Nanobody substitutions against an MGMT family protein

The target is an MGMT family protein from Bacillota: MTSFQKIVYEATKRIPFGKVATYQDIATMIGMPKAVRAVGNALHNNPEMITIPCHRIVNSRGGLARNFGFNGLNGQKALLENEGIVVKDYRVNLSVYRALTL

The starting nanobody, numbered sequentially along the chain: EVQLVESGGGLVQAGGSLRLFCAASGFSVSEYAMAWLRQAPGKRREWVALILRKGTEVYADSVKDRFTISRDNAKNTVSLQMNSLKPEDTAIYFCARLIRMKIELWGQGTQVTVSS

Co-folded model of the target and the binder:
């Protein structure tokens, strides 16, 4: 596990239950606002799914990850809905659910 | 006192099937998300399957279509049906209760050994 991966995973753990963040939000949190694709790659390689709550990370339009481990779009949807987040057409309303401060 | 006790482990040949059981006492399995995790010797504990409060099942990709998690509210148990077993499924299997998606209680585990 690289130092970059550790930083991304620790930032991801700060997203509260019932809230989401974007990949850009994570990149900004770790001081690397241009590293959005690298953040996505780190999260795809998450060694501790559920414990590191990568299901709470969505794209800039609130869209879920097609390649999410644990059953793709439907797995991520189920995990988010378990936290009380409304998911429509595999999207989350960022104005309602985006964490304001991390 | 709240408790989880796993059972049903054993030795099975590759390609075989095994069913694990998790008996809960002191709380109702219907009120919580429940999970199976496993740990092979010298390896990190990994999530295998979850059954969420509303009954939705979520699986690790490595066990999808081979394992089935289920809940029996009348018996207050959670089970894991494991089909098409492979040597890499060899591990101690743990049942867990989740609160806000964090493990708050787990049992002592049951050993599953898959021989080639």
């Amino acid at each position: 596990m690289t130092s970059f991966q550790k930083i991304v995973y620790e930032a991801t753990k700060r997203i509260p239950f019932g809230k989401v963040a974007t990949y850009q939000d994570i990149a900004t949190m770790i001081g690397m606002p241009k590293a959005v694709r690298a953040v996505g790659n780190a999260l795809h390689n998450n060694p501790e799914m559920i414990t590191i709550p990568c299901h709470r990370i969505v794209n800039s339009r609130g869209g879920l990850a097609r390649n999410f481990g644990f059953n793709g779009l439907n797995g991520q949807k189920a995990l988010l809905e378990n936290e009380g987040i409304v998911v429509k057409d595999y999207r989350v309303n960022l104005s309602v659910y985006r964490a304001l401060t991390l | 006192e709240v408790q989880l006790v796993e059972s049903g482990g054993g030795l099975v040949q590759a390609g075989g099937s095994l069913r694990l059981f998790c008996a809960a006492s002191g709380f109702s399995v219907s009120e919580y998300a429940m999970a199976w995790l496993r740990q092979a010797p010298g390896k990190r504990r990994e999530w295998v399957a979850l059954i969420l409060r509303k009954g939705t099942e979520v699986y690790a990709d490595s066990v999808k279509d081979r394992f089935t998690i289920s809940r029996d509210n009348a018996k207050n148990t959670v089970s894991l049906q494991m089909n098409s077993l492979k040597p890499e499924d060899t591990a101690i299997y743990f049942c867990a209760r989740l609160i806000r998606m964090k493990i708050e209680l787990w049992g002592q585990g049951t050993q599953v050994t898959v021989s080639s």

Every structure and every effect on binding described here comes from computer prediction, not from measurement.

1. What does Y59I do in the nanobody's CDR2? It is predicted to strengthen binding, and the variant becomes the running best. The tyrosine only grazes target F70 and N71, and the isoleucine touches these and G69 just as lightly. Elsewhere, nanobody M101 settles against target F17, while nanobody T56 and K64 stop packing against target A78 and N71. The smaller side chain may let the nanobody sit a little differently, since its own contacts hardly explain the gain.

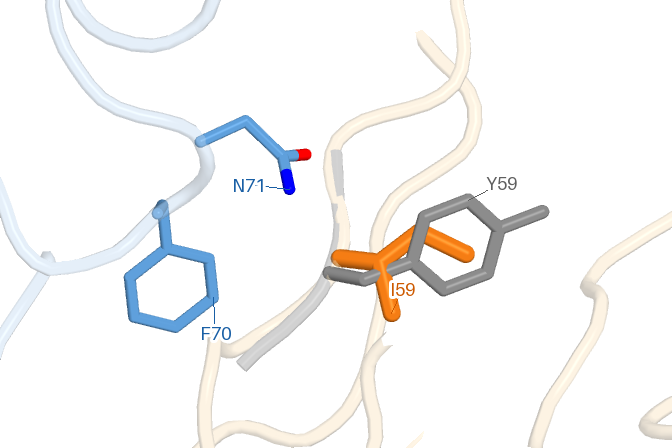
Y59I beside target F70 and N71, with the old side chain gray, the new one orange and target residues blue. Here and below, any dashes link polar atoms that lie close in one sampled model; the text goes by what most predictions agree on, which may be fewer bonds.

2. How does R100L, in CDR3, compare with the running best? This variant is predicted to bind more weakly, so arginine stays. Both side chains lie against target F17, which leaves the difference unexplained by contacts. Arginine's flat, positively charged tip can interact favorably with an aromatic ring, and leucine may be unable to make up for that.

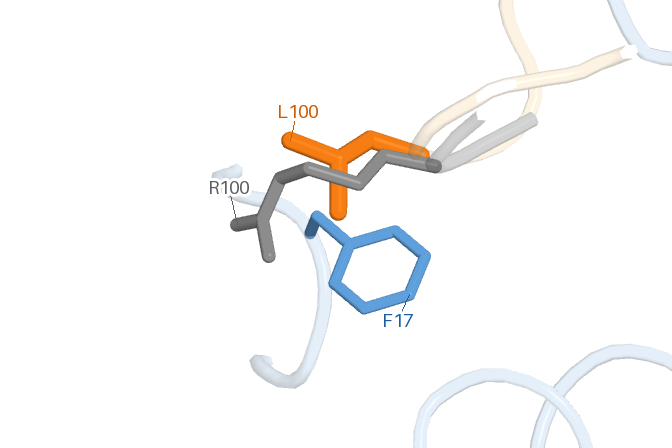
R100L beside target F17.

3. What happens when T56R in CDR2 is combined with R100T in CDR3? The pair is predicted to weaken binding greatly and is dropped. In the running best, nanobody T56 brushes target A78 and R100 rests on target F17. The variant has no reliable pose from which to read new contacts. Shortening residue 100 may cost the interaction with the ring, but the long, charged side chain at 56 could also be responsible.

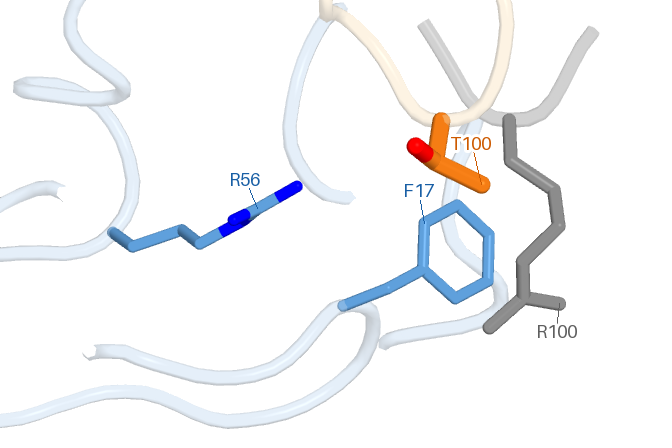
R100T with target F17 and R56.

4. What comes of L50V and V58I together in CDR2? Weaker binding is predicted, and neither is kept. Nanobody L50 packs against target I50 and F70, whereas the shorter valine only skims F70. Isoleucine at 58 keeps valine's contacts with target F70 and L79 and adds A78, and nanobody M101 shifts from target F17 to I50. Lost hydrophobic packing at position 50 is a plausible cause, though the two substitutions are not tested apart.

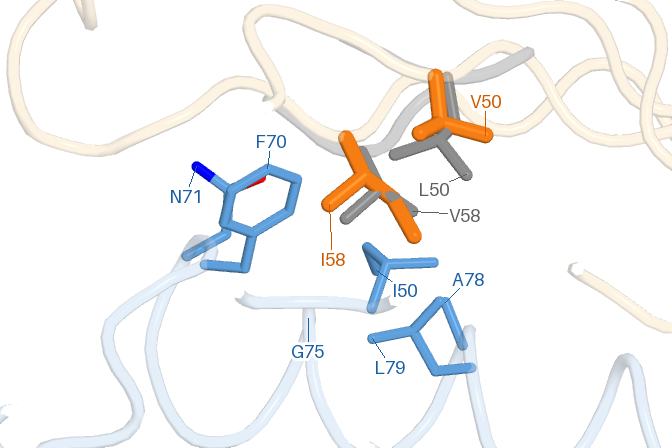
L50V and V58I among target I50, F70, N71, G75, A78 and L79.

5. How does the nanobody fare with L52R and I59V, both in CDR2? It is predicted to bind much more weakly, and the running best stands. Nanobody L52 lies against A78 and N82 on a target helix, while I59 only grazes target G69, F70 and N71. No dependable pose emerges for the variant. A long, charged arginine in place of a packed leucine seems the more disruptive change, but the valine's share is unknown.

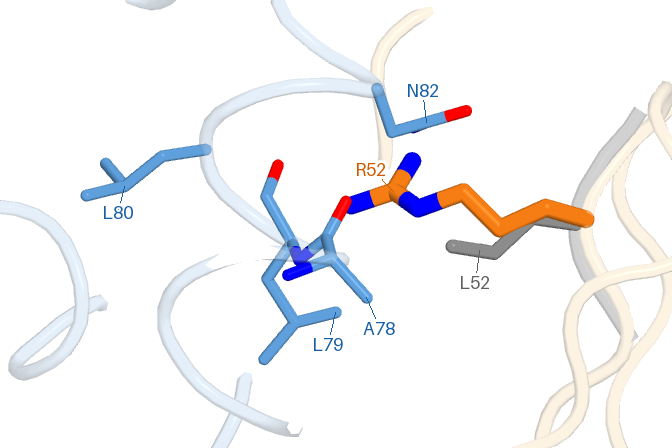
L52R overlaid on the earlier design's pose, near target A78, L79, L80 and N82.

6. What is the effect of R100A on its own? It is predicted to weaken binding and is not carried forward. Alanine still packs against target F17, as arginine does. With leucine also falling short here, simply touching the ring appears insufficient, and arginine's length or charge probably contributes.

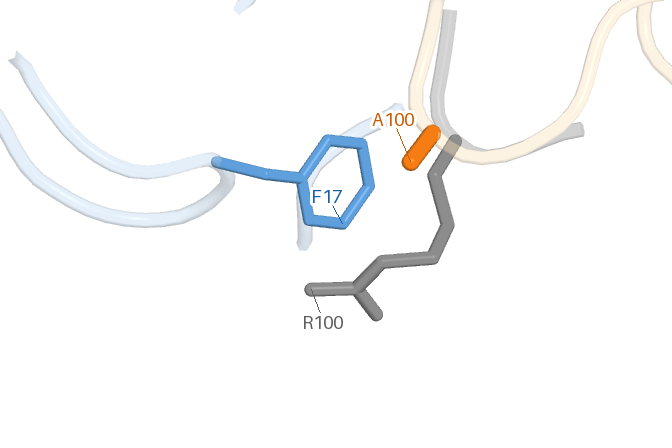
R100A next to target F17.

7. What about R53H in CDR2 together with R100I in CDR3? Far weaker binding is predicted, so both arginines remain. Nanobody R53 has only a glancing contact with target N82, and R100 lies on target F17. The variant cannot be placed on the target with confidence. Removing two positive charges may be costly near a surface that includes acidic residues such as target E81 and E83, although neither substitution can be blamed individually.

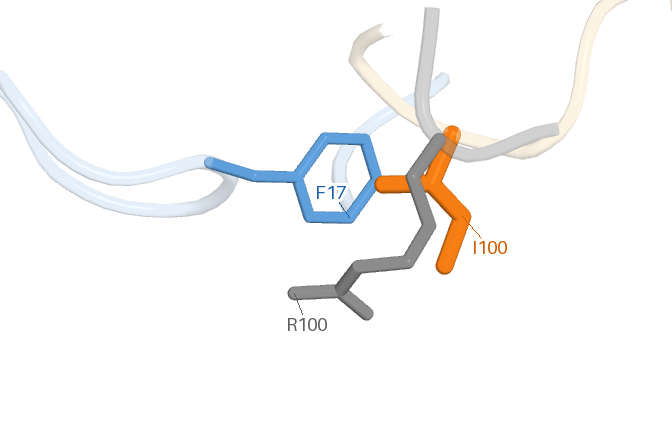
R100I overlaid on the earlier design's pose, beside target F17.

8. Where do the neighboring CDR2 substitutions V58T and I59R lead? They are predicted to weaken binding sharply and are set aside. Nanobody V58 packs against target F70 and L79, and I59 lightly touches the target loop from G69 to N71. The variant's pose is too uncertain to show what replaces these contacts. Threonine is about the size of valine but brings a hydroxyl to a hydrophobic patch, which may be unfavorable, and the arginine may add to the problem.

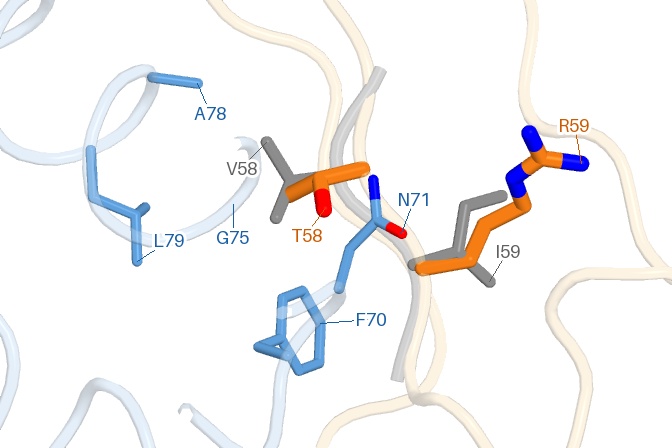
V58T and I59R with target F70, N71, G75, A78 and L79.

9. What follows from R100W and M101W in CDR3? The variant is predicted to bind far more weakly, leaving the running best unchanged. Nanobody R100 and M101 both pack against target F17, and M101 also reaches target E83. With the tryptophans, no convincing pose is found. Two large, rigid rings may not fit where two flexible chains did, and the charge at position 100 is lost as well.

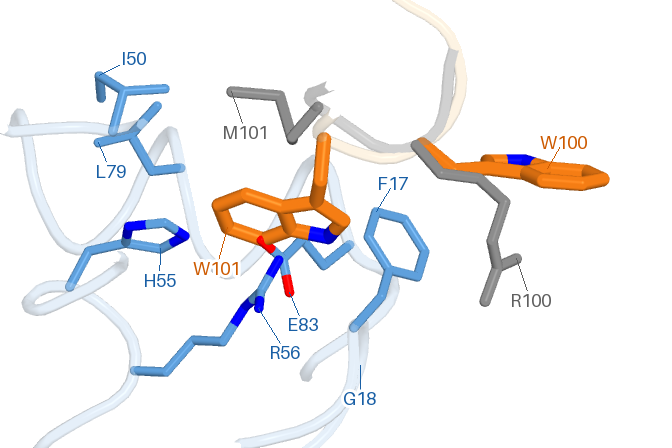
R100W and M101W overlaid on the earlier design's pose, among target F17, G18, I50, H55, R56, L79 and E83.

10. How do L50R and L52M in CDR2 affect the design? A large weakening of binding is predicted, and both leucines stay. Nanobody L50 sits against target I50 and F70, and L52 against target A78 and N82, but the variant yields no trustworthy pose. Methionine is a fairly conservative replacement for leucine, so a charge pushed between hydrophobic side chains at position 50 is the likelier cause, though the pair cannot establish that.

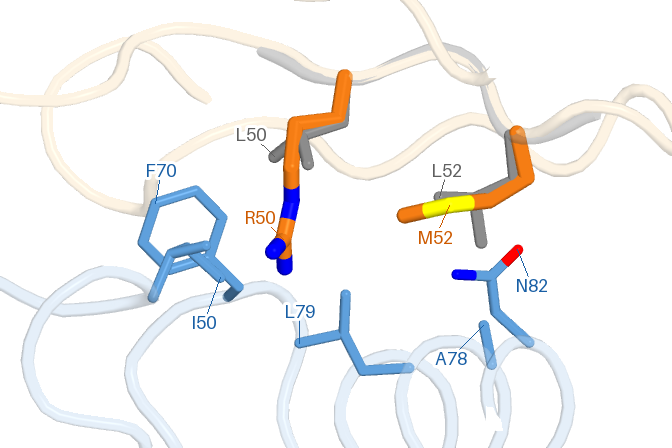
L50R and L52M overlaid on the earlier design's pose, with target I50, F70, A78, L79 and N82.

11. What results from A33D in CDR1 with E57P in CDR2? Together they are predicted to strengthen binding, and both join Y59I in the running best. Alanine at 33 has no steady contact with the target, whereas aspartate forms a hydrogen bond with target N82, whose amide is a natural partner for a carboxylate. Nanobody R53 also gains a hydrogen bond to the backbone of N82. Neither glutamate nor proline at 57 makes a steady contact, but proline could stiffen the loop, so the gain cannot be assigned to either substitution alone.

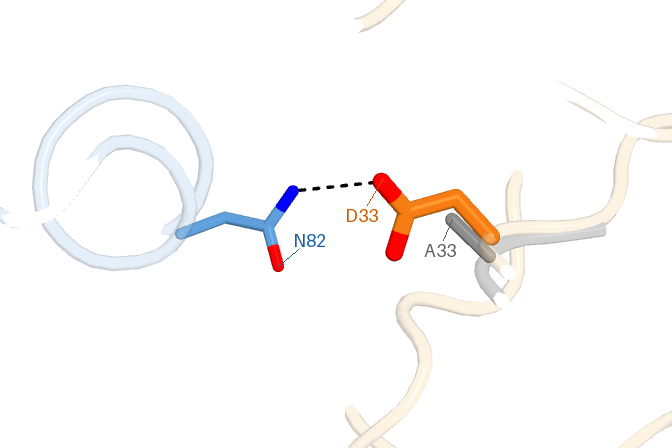
A33D beside target N82.

12. What do V58L and I59S do in CDR2? This variant is predicted to bind more tightly and becomes the running best. Valine at 58 packs against target F70 and L79, while the longer leucine packs against N71 and L79. Residue 59 hydrogen bonds to target N71 through its backbone, whether it is isoleucine or serine. Nanobody D61 loses a hydrogen bond to the backbone of N71, so any improvement in fit apparently outweighs that loss.

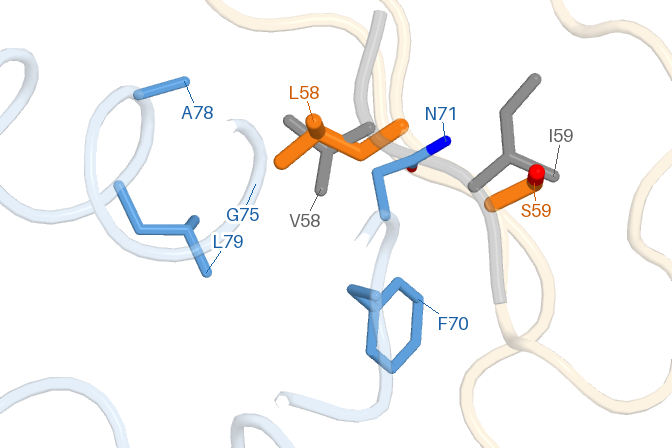
V58L and I59S among target F70, N71, G75, A78 and L79.

13. What happens when S59I restores isoleucine at that position? Predicted binding is essentially unchanged, and the running best keeps serine. The backbone hydrogen bond to target N71 persists, and nanobody L58 adds packing against target F70 and G75 with no evident benefit. Since serine and isoleucine perform alike here, the previous trial's gain most likely comes from V58L, perhaps because leucine better fills the space between the target's loop and helix.

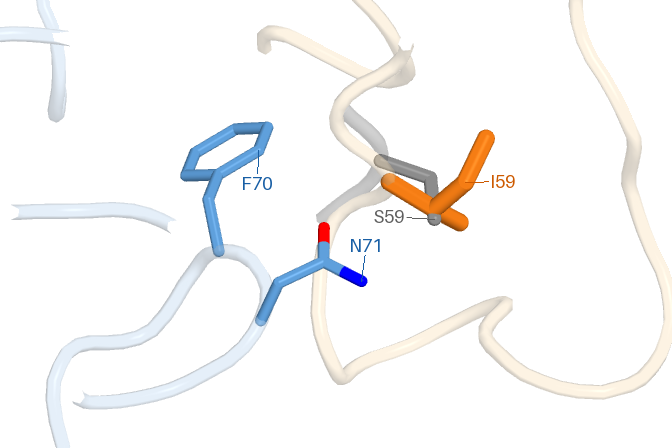
S59I beside target F70 and N71.

14. How does L52E alone compare with the running best? It is predicted to weaken binding severely and is discarded. Leucine packs against target A78 and N82, whereas the glutamate variant has no reliable pose. Covering a carboxylate with the nonpolar surface of A78 would be costly, and target E81 on the same helix could repel it. This single substitution shows that position 52 is sensitive, in keeping with the earlier pairs that changed it.

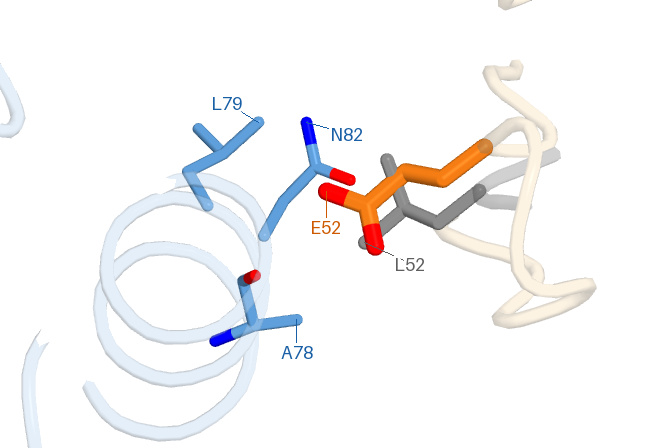
L52E near target A78, L79 and N82.

15. What comes of S59F in CDR2 with M101F in CDR3? The nanobody is predicted to bind more weakly, and neither is retained. Residue 59 keeps its backbone hydrogen bond to target N71. Nanobody M101 lightly touches target F17, I50, R56, L79, N82 and E83, while phenylalanine packs firmly against I50, L79, N82 and E83. The closer packing does not explain the loss. Either ring might strain the fit, and a ring at 59 resembles the tyrosine replaced in the first trial.

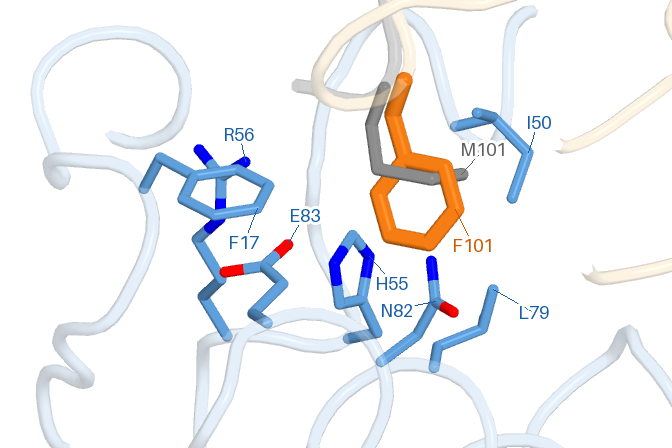
M101F among target F17, I50, H55, R56, L79, N82 and E83.

16. What is the effect of R53K in CDR2? It is predicted to leave binding about the same, so the running best keeps arginine. Both side chains only brush target N82. Lysine preserves the positive charge and much of the length, which may be all that this lightly engaged position needs.

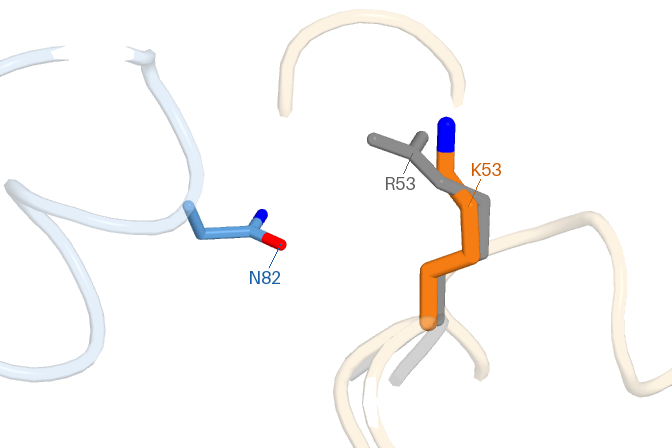
R53K next to target N82.

17. How do P57Q and S59Y fare together in CDR2? They are predicted to weaken binding and are not adopted. Proline and glutamine at 57 both graze target N71, and the backbone hydrogen bond from residue 59 to N71 survives, so the contacts offer no explanation. Losing proline may loosen the loop, and tyrosine at 59 was already less favorable than isoleucine in the first trial.

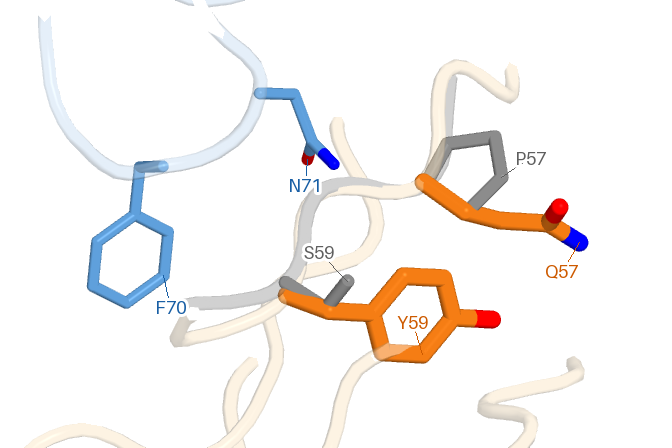
P57Q and S59Y beside target F70 and N71.

The best design overall comes from trial 12 and carries A33D, E57P, V58L and Y59S. It is predicted to bind much more tightly than the starting nanobody, with a confidently modelled interface.

Its sequence: EVQLVESGGGLVQAGGSLRLFCAASGFSVSEYDMAWLRQAPGKRREWVALILRKGTPLSADSVKDRFTISRDNAKNTVSLQMNSLKPEDTAIYFCARLIRMKIELWGQGTQVTVSS

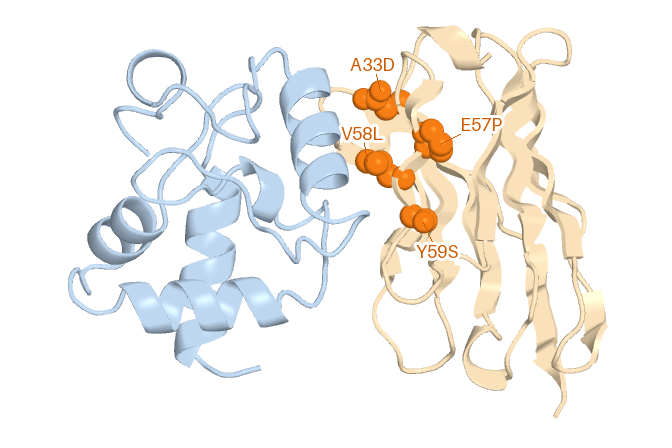
The whole final complex, with the target pale blue, the nanobody pale orange and the side chains that differ from the start as orange spheres.

Against this target, the predictions favor a hydrophobic center built largely from CDR2. Leucine suits nanobody position 50 against target I50 and F70, position 52 against target A78 and N82, and position 58 against target N71 and L79. The framework, never varied in these trials, extends the interface. Nanobody W47 packs against target I50 and F70 and hydrogen bonds to T51 and the backbone of M49. Nanobody R44 forms a salt bridge with target E48, while A60 and D61 lie against target F70 and G69.

Around that center, the predictions favor arginine at nanobody position 100 against target F17, and aspartate at 33 bonding to target N82, an aspartate tested only together with proline at 57. Position 59 bonds through its backbone and accepts serine or isoleucine, and position 53 accepts arginine or lysine. They disfavor glutamate at 52 and leucine or alanine at 100 on direct evidence, and tyrosine trails isoleucine at 59. On the less certain evidence of paired substitutions, it also seems best to avoid shortening the leucine at 50, putting charged or polar groups into the hydrophobic center, or placing aromatic rings at 100 and 101.